An asparagine in a surface loop marks this site on the target, a DUF1934 domain-containing protein from Lactobacillaceae. In the starting model, residues from both CDR1 and CDR2 of the binder, a nanobody, gather around it. All structures and binding outcomes here are computed, and none has been tested by experiment.

Target sequence: MSRSQEIQVKLTTKIVQDEQVNNHLIENSGTMQINDDRIVIEFWDSNSEGDFLIRFDLLNEGGVLLNRSSKDRQNMSDFYFQEGQEKEVLYKTVYGTTNMVAETQDIKFEIDSNFESGQVEINYRLFNQQELLGEYNLRLIFSV

Starting nanobody: EVQLVESGGGLVQAGGSLRLSCVASGIDVNKRRMAWYRQPPGNERDWVATIFLPLPRYADSVKGRFTVSRDNAKNTLYLQMNSLEPEDTATYYCWDSNTDIWGQGTLVTVSS

Residues are numbered sequentially along each chain, without an antibody numbering scheme. Each variant is built on and compared with the baseline, the best design up to that point.

## Variant 1: N98Q

Binder Asn98, in CDR3, lies against target Lys108 and Phe109 and hydrogen-bonds with both. Following N98Q, predicted binding is sharply reduced. The variant cannot be placed reliably on the target. Glutamine's extra methylene may carry the amide past the backbone of Phe109.

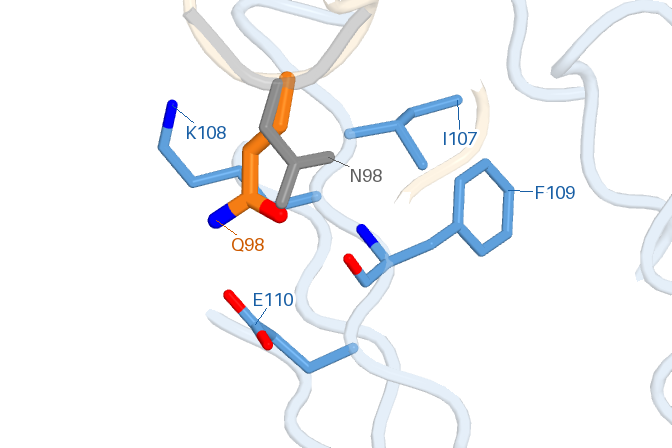
N98Q overlaid on the baseline pose near target Lys108 and Phe109, with the old side chain gray, the new one orange and target residues blue. These views use one predicted model apiece and draw its polar contacts as dashes; the text counts only contacts that most of the models share.

## Variant 2: T50Y

Binder Thr50, in CDR2, only grazes target Asn60. Following T50Y, the modelled complex shows severely impaired binding. The tyrosine makes no lasting target contact, and binder Arg33 loses its hydrogen bond to the Asn60 backbone. The large ring may disturb its neighbours.

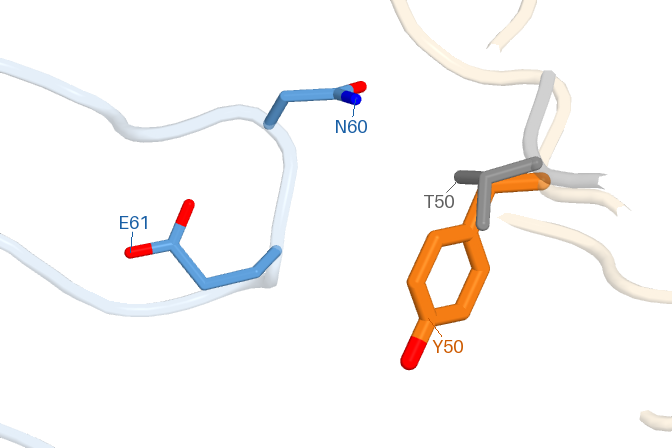
T50Y beside target Asn60 and Glu61.

## Variant 3: L53Y

Binder Leu53, in CDR2, nestles against target Asp37, Arg38, Ile39 and Asn60. L53Y is predicted to weaken binding greatly. No dependable pose emerges, perhaps because a rigid aromatic ring is too large for this space.

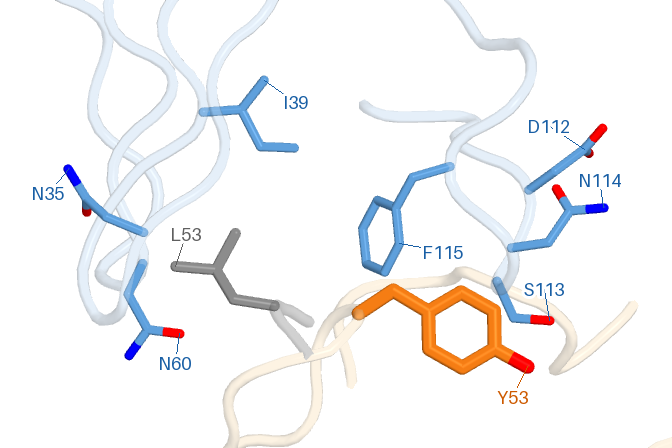
L53Y overlaid on the baseline pose near target Ile39, Asn60 and Phe115.

## Variant 4: L53D

This swap puts a carboxylate where binder Leu53 meets target Ile39 and its neighbours. Following L53D, computed binding falls steeply, and the nanobody's position is uncertain. Aspartate probably gives up hydrophobic contact while bringing negative charge close to target Asp37.

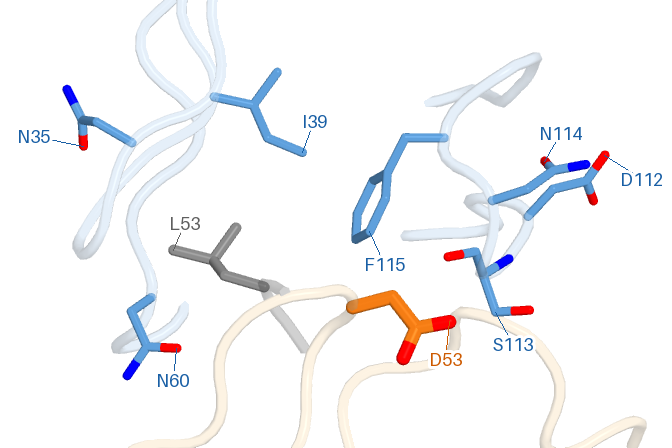
L53D overlaid on the baseline pose near target Asn35, Ile39 and Asn60.

## Variant 5: L53V

Valine shortens binder Leu53, which reaches target Asp37 through Ile39 as well as Asn60. Following L53V, the complex shows weaker predicted binding.

Val53 touches target Ile39, Ile111 and Phe115, and its backbone hydrogen-bonds to Asn60. Binder Pro54 shifts from target Phe115 toward Asp36, Asp37 and Arg38, while binder Asn98 loses its hydrogen bond to target Lys108. Keeping the side chain aliphatic seems to preserve docking, but the shorter reach may force a poorer fit. Leucine stays.

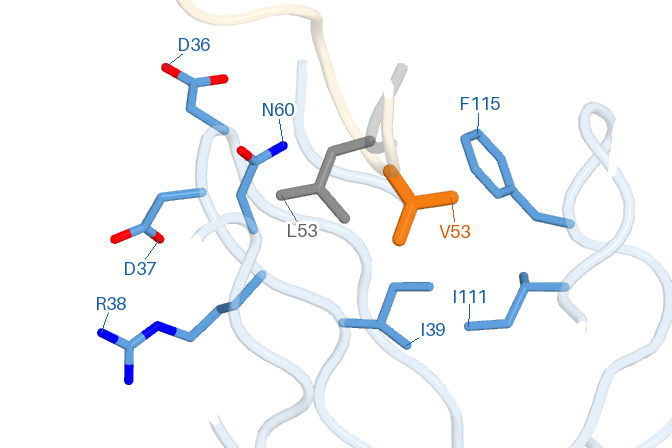
L53V among target Ile39, Asn60, Ile111 and Phe115.

## Variant 6: F52T

Binder Phe52, in CDR2, rests on target Asn60, Phe109 and Ile111. F52T is predicted to weaken binding drastically, and it yields no trustworthy pose. A small polar side chain probably cannot cover the hydrophobic surface of Phe109 and Ile111.

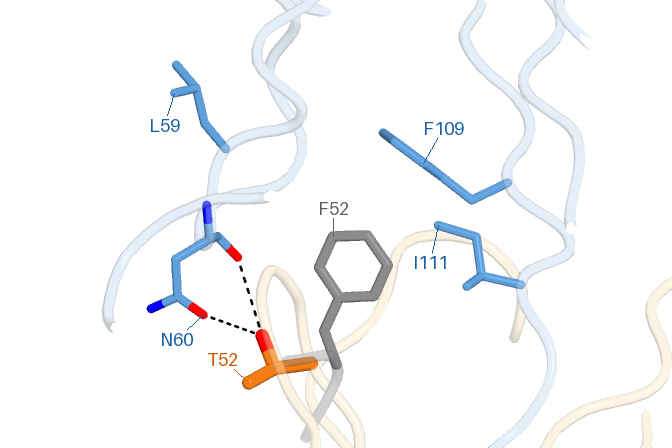
F52T near target Asn60, Phe109 and Ile111.

## Variant 7: R33D

Binder Arg33, in CDR1, hydrogen-bonds to the backbone of target Asn60 and Glu61 and also touches Gly62 and Phe109. Following R33D, expected binding is greatly reduced, with no well-defined docking. Aspartate lacks arginine's reach and hydrogen-bond donors, and target Glu61 may repel it.

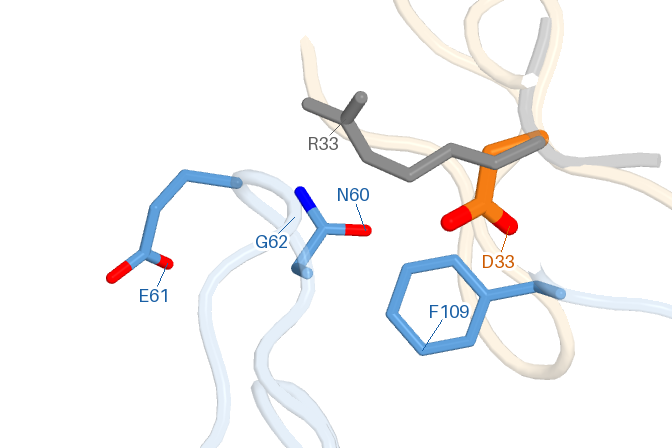
R33D overlaid on the baseline pose near target Asn60, Glu61, Gly62 and Phe109.

## Variant 8: P54R

Binder Pro54, in CDR2, contacts target Ile34 and Phe115. Following P54R, the modelled complex shows essentially unchanged binding. Arginine touches the same pair, and the backbone of binder Leu55 gains a hydrogen bond to target Asn60. The position appears tolerant, but the baseline keeps proline.

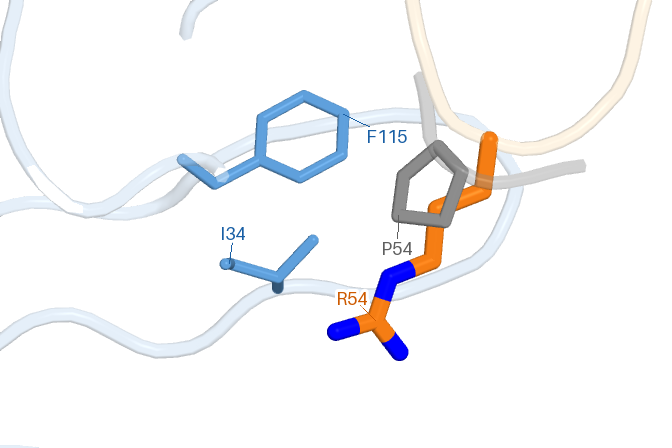
P54R beside target Ile34 and Phe115.

## Variant 9: L55V

Binder Leu55, in CDR2, just brushes target Asp36. L55V is predicted to strengthen binding and joins the baseline. Valine touches Asp36 just as lightly, so the contacts do not explain the gain.

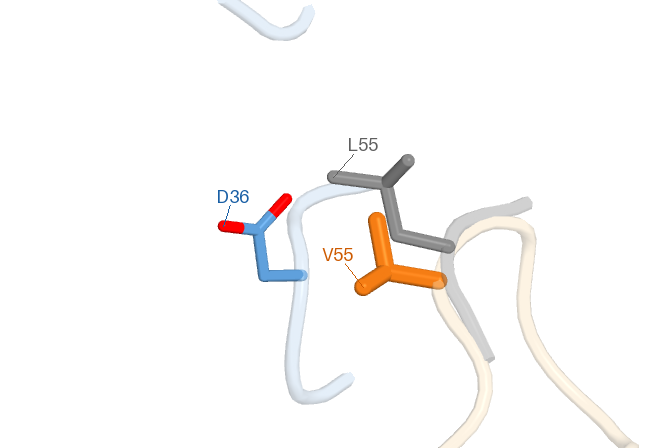
L55V beside target Asp36.

## Variant 10: R57P

Binder Arg57, in CDR2, leans on target Asp37 in the current baseline. Following R57P, predicted binding is enhanced, and the swap is carried forward. Pro57 sits against target Asn60 instead. Proline restricts the backbone, so it may steady CDR2 in a shape that suits the site.

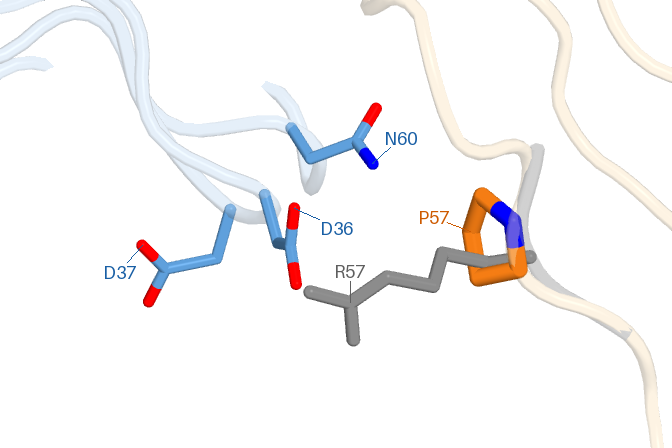
R57P near target Asp36, Asp37 and Asn60.

## Variant 11: L53D

Aspartate is tried again, now alongside binder Val55 and Pro57, with Leu53 still against target Asp37, Arg38, Ile39 and Asn60. Following L53D, the complex shows badly impaired binding in the prediction and has no reliable pose. The altered loop seems no more able to accommodate a charge here.

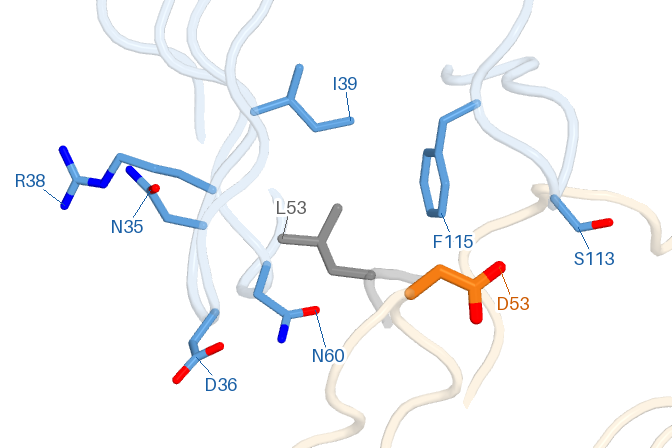
L53D overlaid on the baseline pose near target Arg38, Ile39 and Asn60.

## Variant 12: R32K

Binder Arg32, in CDR1, lies along target Glu110 and forms a salt bridge with it. R32K is predicted to weaken binding substantially. Lysine keeps both the contact and the salt bridge, leaving the loss unexplained. Retaining the positive charge is evidently not enough.

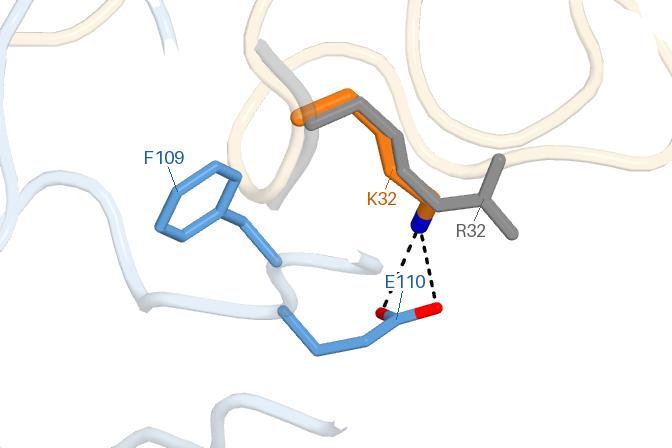
R32K near target Phe109 and Glu110.

## Variant 13: N30G and P54L

Binder Asn30, in CDR1, shares a backbone hydrogen bond with target Ser113, and binder Pro54 touches target Ile34 and Phe115. Following N30G and P54L together, computed binding is enhanced, and both enter the baseline.

Gly30 keeps the Ser113 bond, which needs no side chain. Leu54 lies along target Ile34, Asn35 and Asp36. Binder Val55 now presses on Asp36 and forms a backbone-to-backbone hydrogen bond with it, and the binder's framework Asn72 hydrogen-bonds to Ser113. Binder Leu53 loses contact with target Asp37. The added bonds may account for the gain, but neither swap is tried alone, so neither can take the credit.

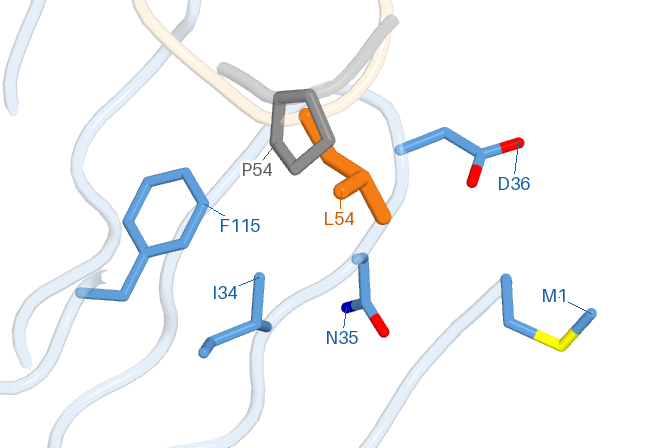
P54L near target Ile34, Asn35, Asp36 and Phe115.

## Variant 14: R32G

Glycine removes the side chain with which binder Arg32 pairs with target Glu110. Following R32G, the modelled complex shows impaired binding.

Gly32 only skims target Phe109. Binder Lys31 no longer rests against target Asp112, and binder Arg33 loses both its Phe109 contact and its bond to the Asn60 backbone. Arginine may help hold CDR1 in place. The lost salt bridge cannot be the whole story, since lysine keeps it and suffers a larger predicted drop against its own baseline.

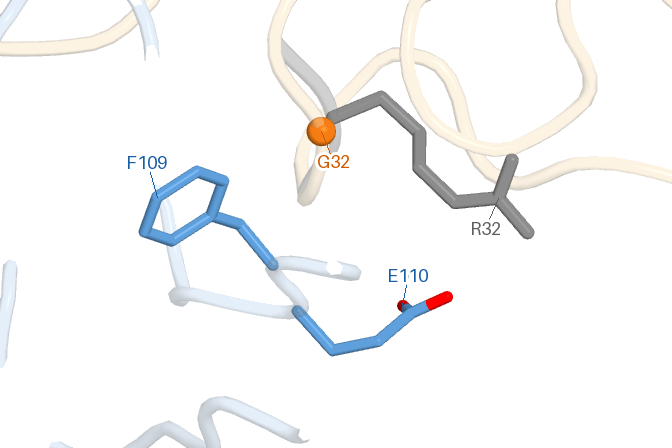
R32G near target Phe109 and Glu110.

## Variant 15: V55P

Binder Val55 touches target Asp36, and its backbone hydrogen-bonds to both Asp36 and Asn60. V55P is predicted to weaken binding severely.

Pro55 keeps only the Asn60 bond. Binder Leu53 picks up target Phe115, but binder Gly30 loses its Ser113 bond, and binder Arg33 loses its Phe109 contact and Asn60 bond. Unlike leucine and valine, proline has no backbone NH, which may break the pairing with Asp36 and tilt the nanobody.

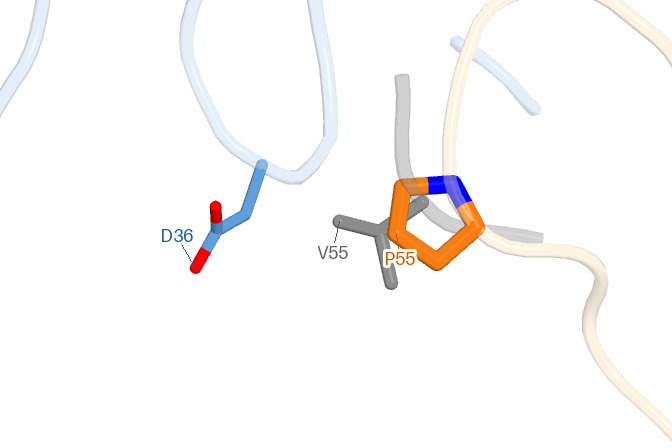
V55P beside target Asp36.

## Variant 16: L53I and N98G

Binder Leu53 now contacts target Arg38, Ile39, Leu59 and Asn60, while binder Asn98 hydrogen-bonds with target Lys108 and Phe109. Following L53I and N98G, predicted binding is far weaker, and no credible pose is found. Isoleucine branches near the backbone, as valine does, and glycine has no side-chain amide to offer Phe109. Either change, or both, could be responsible.

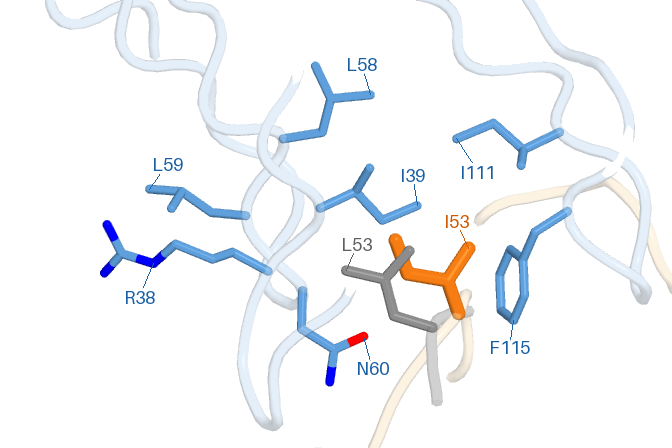
L53I overlaid on the baseline pose near target Arg38, Ile39, Leu59 and Asn60.

## What the target wants

The best design is variant 13, carrying N30G, P54L, L55V and R57P. Its interface is modelled with confidence, and it is predicted to bind far better than the starting nanobody.

Final nanobody: EVQLVESGGGLVQAGGSLRLSCVASGIDVGKRRMAWYRQPPGNERDWVATIFLLVPPYADSVKGRFTVSRDNAKNTLYLQMNSLEPEDTATYYCWDSNTDIWGQGTLVTVSS

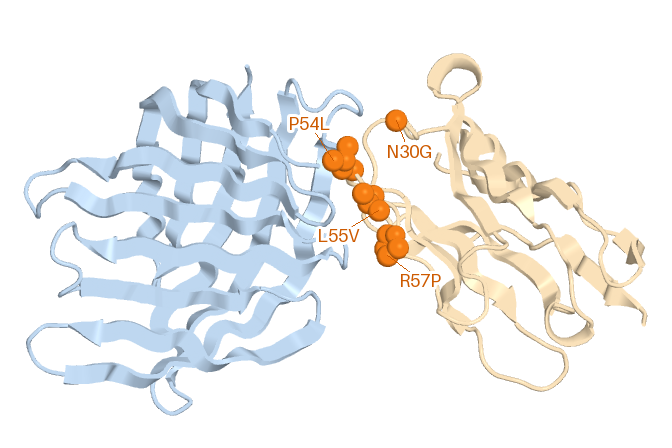
The final complex, with the target pale blue, the binder pale orange and side chains that differ from the start as orange spheres.

The predictions favor a hydrophobic centre, with binder Phe52 over target Phe109 and Ile111 and binder Leu53 against target Ile39 and Leu59. Around it they favor arginine at binder position 33 for the Asn60 and Glu61 backbone, arginine at 32 for Glu110, and asparagine at 98 for the Phe109 backbone. Binder Lys31 pairs with target Ile111 and Asp112, though it is never varied.

The predicted gains come from around this centre: valine at binder position 55, proline at 57, and glycine at 30 combined with leucine at 54. The models argue against a bulky ring at 50, a small polar residue at 52, acidic residues at 33 or 53, and proline at 55. Even conservative swaps at 32, 53 and 98 lower predicted binding, so side-chain length and shape seem to matter there as well as chemical class.